The target is a putative bacterial pterin-4-alpha-carbinolamine dehydratase.

Target sequence: MSDILDKNEIKENLDSLDGWIIKNNLLYKKFSFKTFMNAFSFMNIIADQSEKVDHHPKIINEYSTVEIELFTHSSSSITDKDFSLAKFIDNIYEEIFS

Starting nanobody, numbered sequentially along the chain: QVQLVESGGGSVQAGGSLRLSCAASGSTSFIILMGWFRQAPGKEREGVAALITINGRTYYADSVKGRFTVSLDNAKNTVYLQMNSLKPEDTALYYCAALQTGTDNKFDPTAYRYWGQGTQVTVSA

Predicted complex (target, then binder):
């Protein structure tokens, strides 16, 4: 069960992240990589985590870039599940791909 | 799909050095993490060192920090473990392991999918 967040809670969570924005009511970030294979490895790691937590982003890949959109459809809102996955994604990007 | 072959093991006096090699072949494109593990007789397999292939970041068990260095030759798909100041307690069968996905614990052997057959390191007093 996802916790629905009010506008202040969304802003606080967003301020704790690096480079994520609210775009069309979606939690959004674009990532760039040195190679297509690095971008694909990034997506594979996200897919694995998404299956573990049963929460799946929209992933848009073009060559060496990946855009991530997070939203909780069952709640019709951005929830703490979205922010938790965003933090995981930031952590793996910083640790592995930066 | 990935084959790992260790080499470079042997016998050495305490205080000596050895360099282990782990050559990776096959479907190596998605390998994210290369790890070195060891298992002494009667003990559980333990993580020793790990390296992230994309950016070269390295991780070490506390027992080997300052003595062991892990490195990667991307052109050869080969990971090395330089072991200096060896102690009798370093005696073990050393394994190379590879992982294609993320893990919370780089020294958890159950997280790694591919394993070499091991190379013996024996350090005499």
């Amino acid at each position: 069960m996802s916790d629905i967040l009010d506008k202040n809670e969304i802003k606080e969570n967003l301020d704790s992240l690096d480079g994520w924005i609210i775009k069309n009511n979606l939690l959004y970030k674009k990532f760039s990589f040195k190679t297509f294979m690095n971008a694909f490895s990034f997506m594979n790691i996200i897919a694995d985590q998404s299956e573990k937590v049963d929460h799946h982003p929209k992933i848009i890949n073009e060559y060496s870039t990946v855009e991530i959109e997070l939203f909780t459809h069952s709640s019709s809102s951005i929830t703490d599940k979205d922010f938790s996955l965003a933090k995981f994604i930031d952590n793996i990007y910083e640790e592995i791909f930066s | 799909q990935v084959q790992l072959v260790e080499s470079g093991g042997g016998s050495v006096q305490a205080g000596g050095s050895l360099r282990l090699s782990c050559a990776a072949s096959g479907s190596t494109s998605f390998i994210i993490l290369m790890g070195w593990f060891r298992q002494a007789p009667g003990k559980e397999r333990e993580g020793v060192a790990a390296l992230i292939t994309i950016n070269g970041r390295t991780y070490y068990a506390d027992s080997v920090k300052g003595r062991f260095t892990v490195s990667l030759d991307n052109a050869k798909n080969t990971v090395y473990l330089q072991m200096n100041s060896l102690k009798p307690e370093d005696t073990a069968l050393y394994y190379c392991a590879a992982l294609q996905t993320g893990t919370d614990n780089k020294f958890d052997p159950t997280a790694y999918r591919y394993w070499g057959q091991g190379t013996q390191v024996t350090v005499s007093a």

All structures and binding effects described here are computed predictions, and none has been measured.

## Candidate 1: Phe30Leu + Ile54Pro

For the binder carrying Phe30Leu + Ile54Pro, association with the target is predicted to be disfavored relative to the reference, the best design so far and at this point the starting nanobody. In the reference, Phe30 of CDR1 rests on the target's Met37 and Phe40, while Ile54 of CDR2 lies against the target's Asn38, Ile96 and Phe97. Both mutations shrink a hydrophobic side chain, and proline also constrains the backbone. The candidate has no reliable bound pose, so the cost cannot be traced to either site.

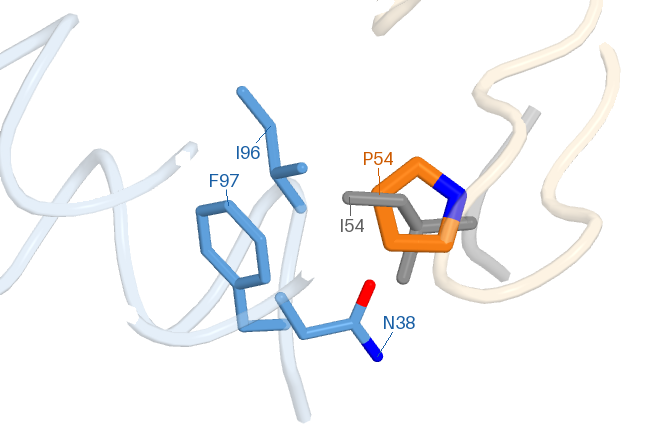
Ile54Pro is shown near Asn38, Ile96 and Phe97, with the old side chain in gray, the new one in orange and the target's residues in blue. Dashes in these pictures mark polar contacts in a single prediction; the text counts only contacts that most of the models share.

## Candidate 2: Phe30Leu

Applied to the reference, Phe30Leu alone is predicted to disfavor binding strongly. Leucine keeps the hydrophobic character but gives up the flat ring that meets the target's Met37 and Phe40, and no dependable pose emerges. In this background, leucine appears to be a poor stand-in for that ring.

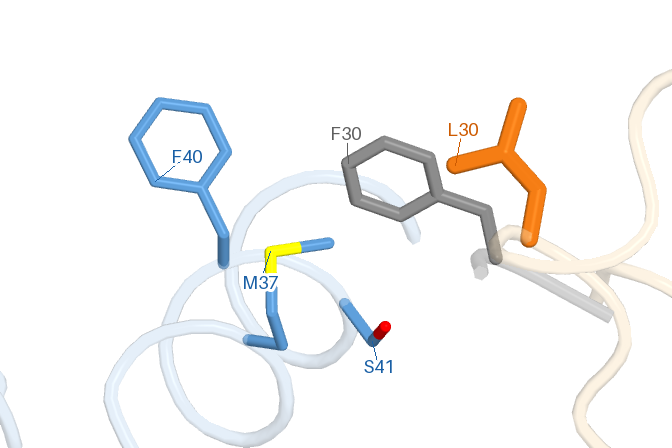
Phe30Leu is shown with the target's Met37, Phe40 and Ser41.

## Candidate 3: Phe30Gly + Thr58Gly

Consider Phe30Gly + Thr58Gly, which greatly worsens predicted binding. Glycine removes the side chain facing the target's Met37 and Phe40, whereas Thr58 in CDR2 has no consistent target contact to lose. Glycines can also loosen the loops that hold them, so either mutation may contribute. The model cannot place this binder with confidence.

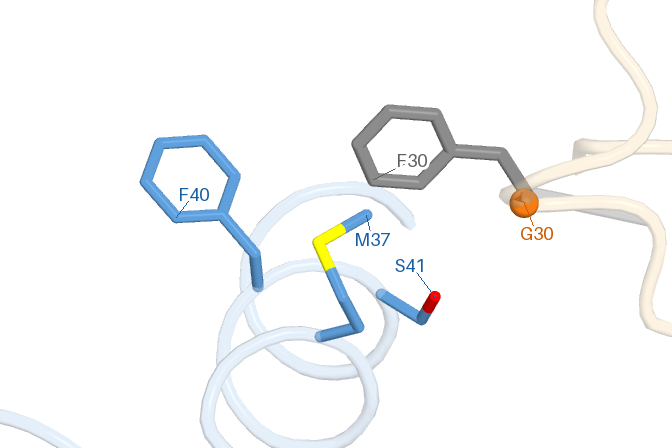
Phe30Gly is shown with the target's Met37, Phe40 and Ser41, with the candidate laid onto the reference pose.

## Candidate 4: Phe30Ile + Gln100Ser

If Phe30Ile + Gln100Ser is introduced, binding is expected to be comparable to that of the reference, which is retained. Ile30 makes no lasting contact with the target, and Ser100 in CDR3 only grazes the target's Asn44, as glutamine does. Packing on the target's Met37 and Phe40 is therefore not indispensable. The contacts do not explain why this pair is tolerated when Phe30Leu alone is not.

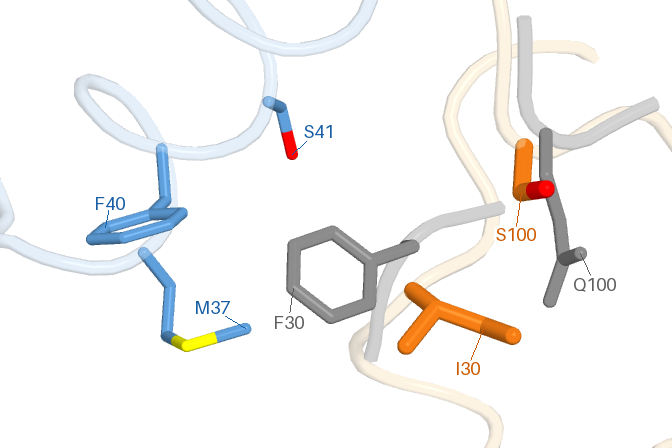
The Phe30Ile + Gln100Ser candidate is shown near the target's Met37, Phe40 and Ser41.

## Candidate 5: Ile52His + Ile54Tyr

With Ile52His + Ile54Tyr in place, the binder is predicted to bind much more weakly. Ile52 of CDR2 sits against the target's Glu95 and Ile96, and together with Ile54 it covers the end of a target helix. Both replacements are rigid rings bearing polar groups, which may fit poorly on the nonpolar Ile96. No convincing pose remains to show which matters more.

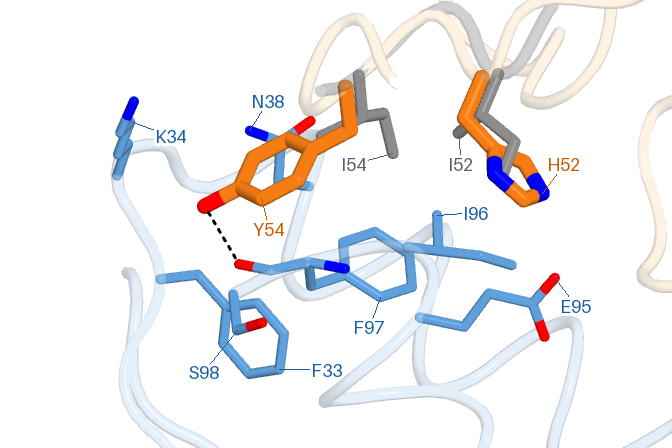
Ile52His + Ile54Tyr is shown with target residues including Asn38, Glu95, Ile96 and Phe97.

## Candidate 6: Ser29Lys

For the binder carrying Ser29Lys, the computed association is strongly disfavored relative to the reference. Ser29 in CDR1 only brushes the target's Met37 and Ser41, and the lysine variant has no well-defined pose. Such light contacts do not account for the loss, although a long, charged side chain may be hard to accommodate beside methionine.

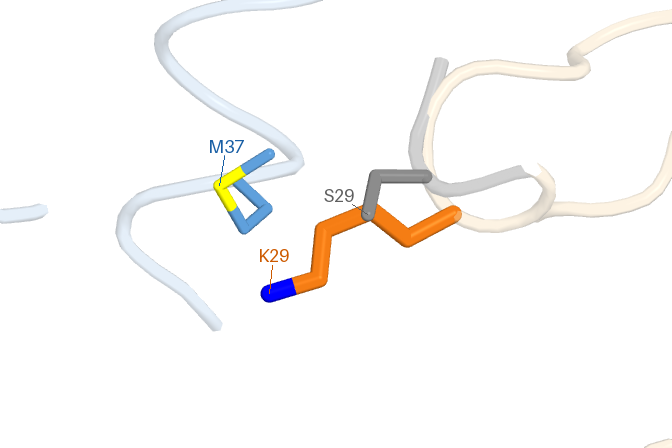
Ser29Lys is shown beside the target's Met37, with the candidate laid onto the reference pose.

## Candidate 7: Asn55Tyr

Applied to the reference, Asn55Tyr sharply disfavors binding in the model. Asn55 in CDR2 hydrogen-bonds to the backbone of the target's Glu95 and Ile96 and also leans on Ile96. The last turn of a helix leaves backbone carbonyls without partners, and a short amide is well suited to supply one. Tyrosine probably cannot reproduce that geometry, and the pose becomes uncertain.

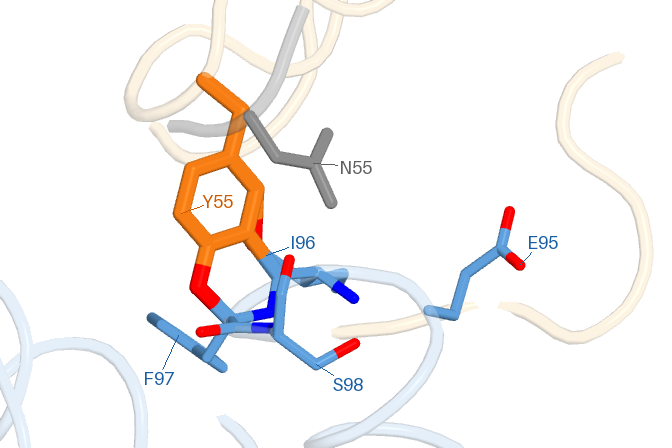
Asn55Tyr is shown with the target's Glu95, Ile96, Phe97 and Ser98.

## Candidate 8: Thr101Glu

Consider Thr101Glu, which is predicted to make binding far worse. Thr101 in CDR3 makes glancing contact with the target's Asn44, Ile45 and Asp48. Glutamate would bring a longer, negatively charged side chain toward Asp48. Repulsion is a reasonable inference, but there is no trustworthy pose to confirm it.

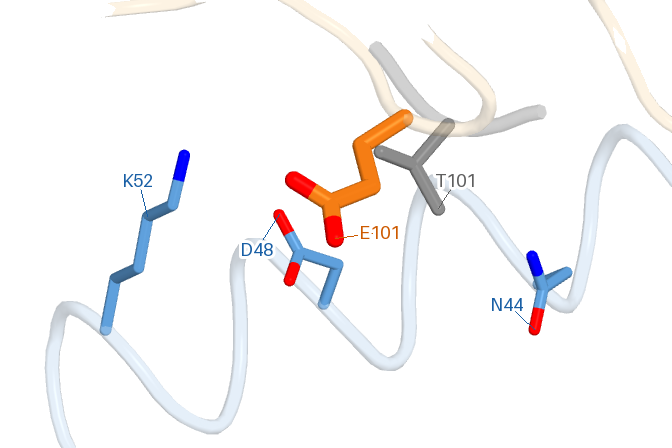
Thr101Glu is shown with the target's Asn44, Asp48 and Lys52.

## Candidate 9: Phe30Tyr + Tyr59Arg

If Phe30Tyr + Tyr59Arg is introduced, binding is expected to be poorer. Tyr30 keeps contact with the target's Met37 but not Phe40. In CDR2, Tyr59 hydrogen-bonds to the target's Glu95, whereas Arg59 hardly reaches it despite the complementary charge. The binder's Ile54 also loses its packing on the target's Asn38, as does the binder's Arg57 on Glu95. The interface seems to loosen at several points, and neither mutation can be singled out.

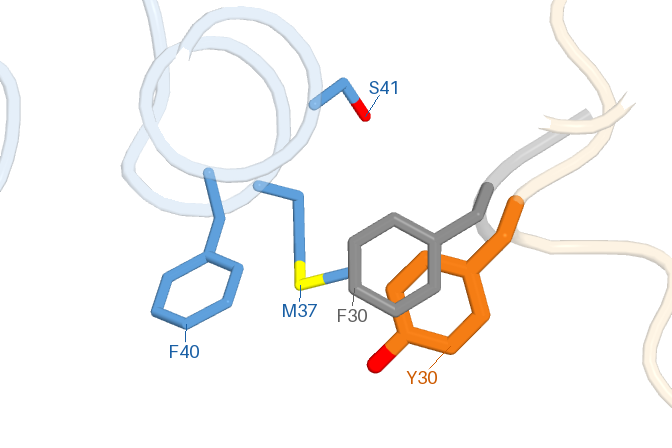
Phe30Tyr is shown with the target's Met37, Phe40 and Ser41.

## Candidate 10: Gly102Glu

With Gly102Glu in place, the binder is predicted to bind better, and this candidate becomes the reference. Gly102 in CDR3 scarcely meets the target's Ile45, but glutamate extends onto the target's Phe88 and Ile92. A charged residue can pack through its methylene groups, and this added coverage probably explains the gain. It apparently outweighs two drawbacks: the new carboxylate lies near the target's like-charged Glu95, and the binder's Ile32 loses contact with Ile45.

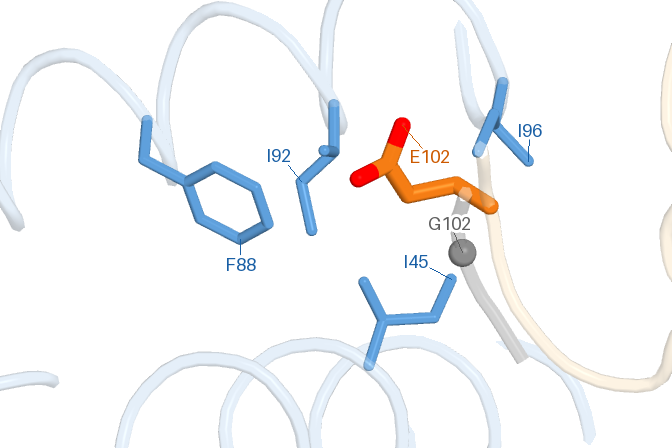
Gly102Glu is shown with the target's Ile45, Phe88, Ile92 and Ile96.

## Candidate 11: Ile32Leu + Lys106Gly

For the binder carrying Ile32Leu + Lys106Gly, predicted association is heavily disfavored relative to the new reference. Ile32 in CDR1 lies on the target's Ile96, and Lys106 in CDR3 forms a salt bridge with the target's Glu95. Glycine abolishes that bridge and removes a positive charge that may offset the binder's Glu102, while leucine reshapes the hydrophobic contact. With no reliable pose, the two effects cannot be separated.

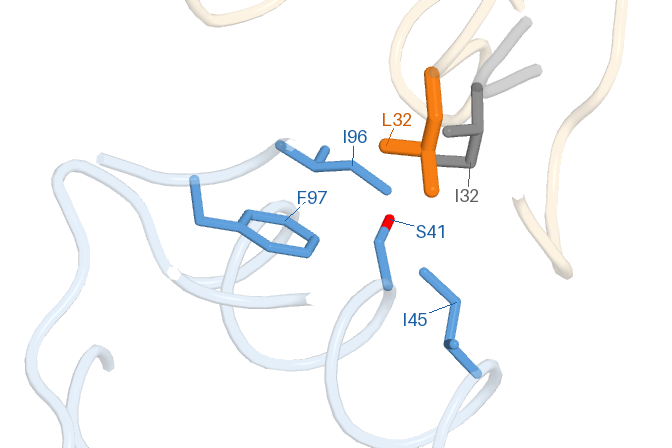
Ile32Leu is shown with the target's Ser41, Ile45, Ile96 and Phe97.

## Candidate 12: Tyr59Phe

Applied to the reference, Tyr59Phe is predicted to be roughly binding-neutral, and it is not carried forward. Removing the hydroxyl eliminates the hydrogen bond to the target's Glu95 and leaves only a faint contact. That bond evidently contributes little, perhaps because Glu95 has other partners, including the binder's Lys106.

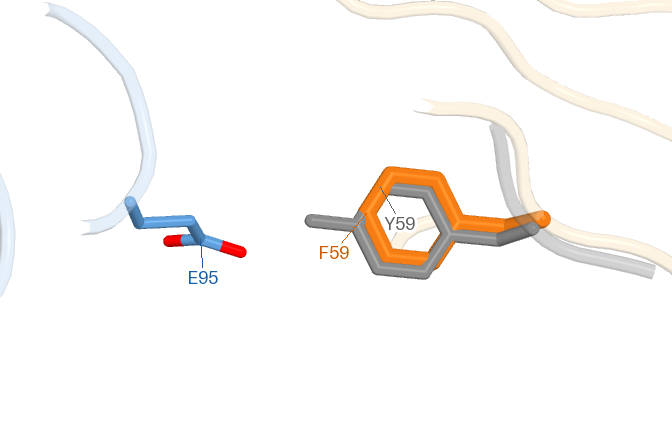
Tyr59Phe is shown beside the target's Glu95.

## Candidate 13: Ile54Arg + Arg57Lys

Consider Ile54Arg + Arg57Lys, which worsens computed binding severely and leaves no credible pose. The first mutation puts a charge where isoleucine meets the target's Asn38, Ile96 and Phe97, a mostly nonpolar site. The second keeps the charge of Arg57, which rests on the target's Glu95 and hydrogen-bonds to its backbone, but lysine lacks the broad guanidinium group. Either change could unsettle CDR2.

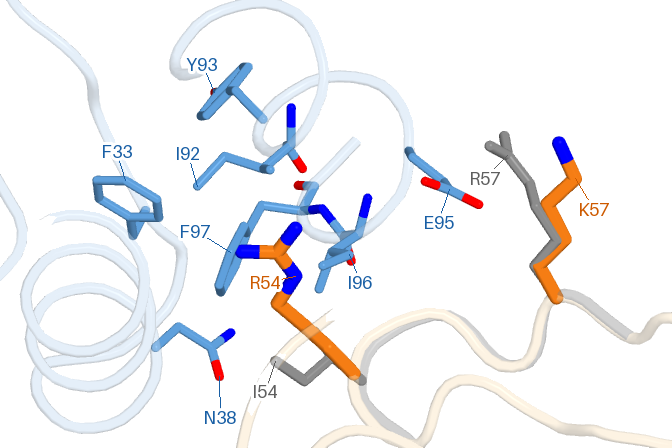
Ile54Arg + Arg57Lys is shown with target residues including Asn38, Glu95, Ile96 and Phe97, with the candidate laid onto the reference pose.

## Candidate 14: Ile32Gln + Ile54Met

If Ile32Gln + Ile54Met is introduced, binding is expected to be much poorer. Both isoleucines contact the target's Ile96, and both give way to longer, more flexible side chains, one of them polar. The model finds no settled pose, which suggests that this patch may prefer compact, nonpolar partners.

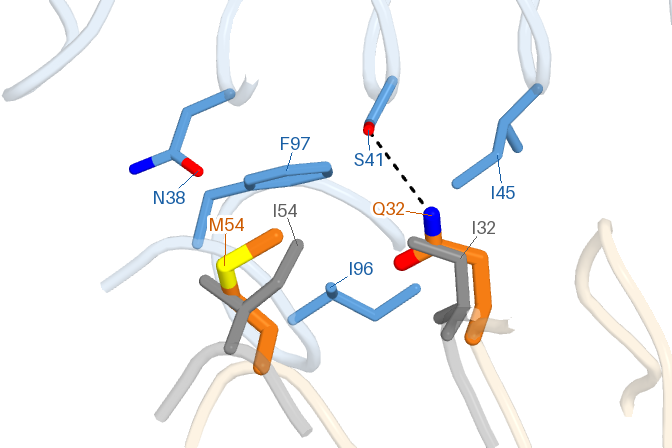
Ile32Gln + Ile54Met is shown with the target's Asn38, Ser41, Ile45, Ile96 and Phe97.

## Candidate 15: Ile32Leu + Ile54Leu

With Ile32Leu + Ile54Leu in place, the binder is predicted to bind far worse. Leucine matches isoleucine in size and hydrophobicity but branches one carbon farther from the backbone. Even so, the packing around the target's Ile96 and Phe97 gives way to an uncertain pose. Shape therefore seems to matter at one or both positions.

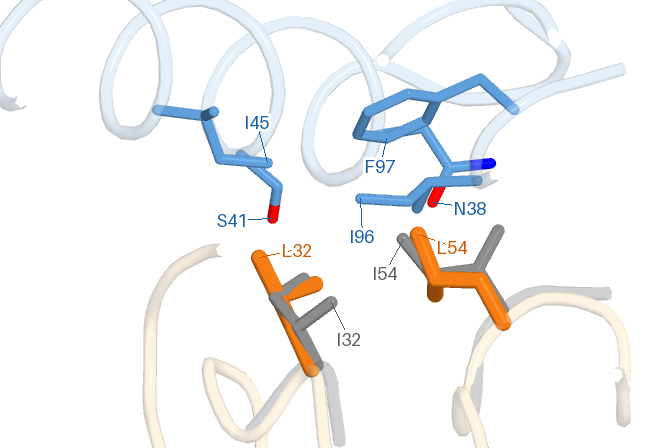
Ile32Leu + Ile54Leu is shown with the target's Asn38, Ser41, Ile45, Ile96 and Phe97.

## Candidate 16: Phe30Leu + Ile32Val

For the binder carrying Phe30Leu + Ile32Val, association is predicted to be favored, and this candidate becomes the reference. Leu30 contacts the target's Met37 and Ser41, where phenylalanine meets Met37 and Phe40. Val32 keeps isoleucine's branching next to the backbone and, although smaller, reaches the target's Ile45 as well as Ile96. The binder's Glu102 also no longer sits close to the target's Glu95.

These changes suggest a slightly reseated binder. Phe30Leu alone fares badly in candidate 2, so its effect appears to depend on its surroundings, which now include both Val32 and Glu102.

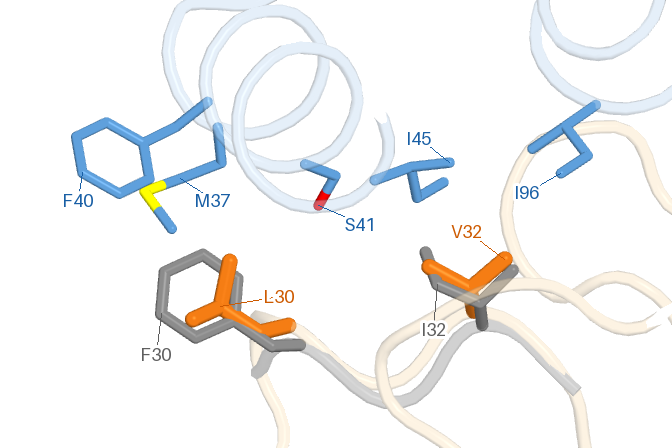
Phe30Leu + Ile32Val is shown with the target's Met37, Phe40, Ser41, Ile45 and Ile96.

## Candidate 17: Ile54Pro + Gln100Asp

Applied to the reference, Ile54Pro + Gln100Asp is predicted to favor binding, and both mutations are kept. Pro54 preserves the packing on the target's Ile96 and Phe97, and Asp100 preserves a backbone hydrogen bond with the target's Asn44. The new contacts arise elsewhere in the binder: Ser29 settles on the target's Met37, Leu30 reaches Phe40, and Arg57 bonds to the backbone of Glu94. Tyr59 loses its hydrogen bond to the target's Glu95, which candidate 12 suggests is dispensable.

Proline may hold CDR2 in a suitable shape, but it also appears in the weaker candidate 1, and neither mutation is tested alone.

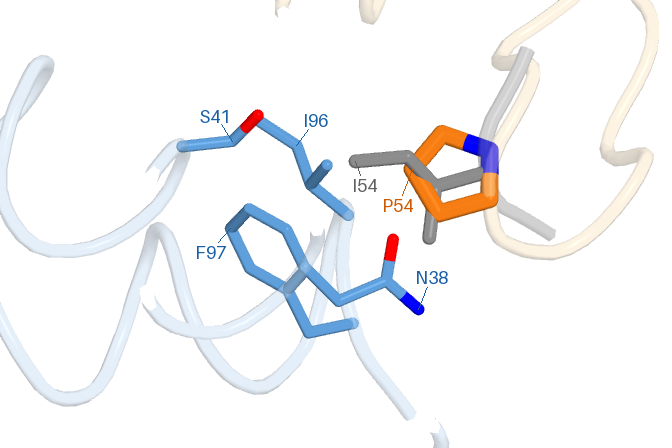
Ile54Pro is shown with the target's Asn38, Ser41, Ile96 and Phe97.

## The resulting design

Candidate 17 is the best design overall, carrying Phe30Leu + Ile32Val + Ile54Pro + Gln100Asp + Gly102Glu. It is predicted to bind far better than the starting nanobody, although its modelled interface is only moderately certain.

Final sequence: QVQLVESGGGSVQAGGSLRLSCAASGSTSLIVLMGWFRQAPGKEREGVAALITPNGRTYYADSVKGRFTVSLDNAKNTVYLQMNSLKPEDTALYYCAALDTETDNKFDPTAYRYWGQGTQVTVSA

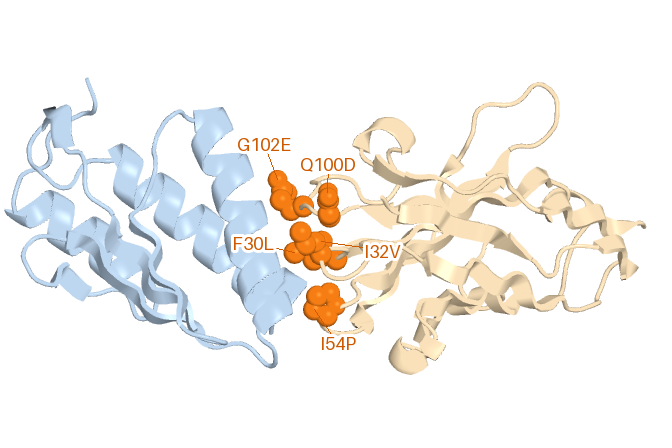
The whole final complex is shown with the target in pale blue, the binder in pale orange and the side chains that differ from the start as orange spheres.

## What this target wants from a binder

The predictions favor compact, nonpolar side chains around the target's Ile96. The binder's Val32, Ile52 and Pro54 all meet it, with Pro54 extending to Phe97. Nearby, the binder's Leu30 covers the target's Met37, Phe40 and Ser41, though leucine is favored there only in combination with other mutations.

The target's helix end calls for hydrogen-bond donors, supplied by the binder's Asn55 to the backbone of Glu95, Ile96 and Ser98, and by Arg57 to that of Glu94 and Glu95. The binder's Lys106 pairs with the charge of the target's Glu95, while the hydroxyl of Tyr59 appears optional.

In CDR3, the predictions favor a side chain at 102 long enough to cover the target's Ile45, Phe88 and Ile92, as glutamate does. They also favor the small, polar Thr101, which in the final model hydrogen-bonds to the target's Asp48, next to the backbone hydrogen bond between the binder's Asp100 and the target's Asn44.

The binder mutations to avoid, by these predictions, are lysine at 29, tyrosine at 55 and glutamate at 101. Leucine or glutamine at 32, histidine at 52, leucine or longer side chains at 54, lysine at 57 and glycine at 106 are also suspect, although each is tested only alongside another mutation.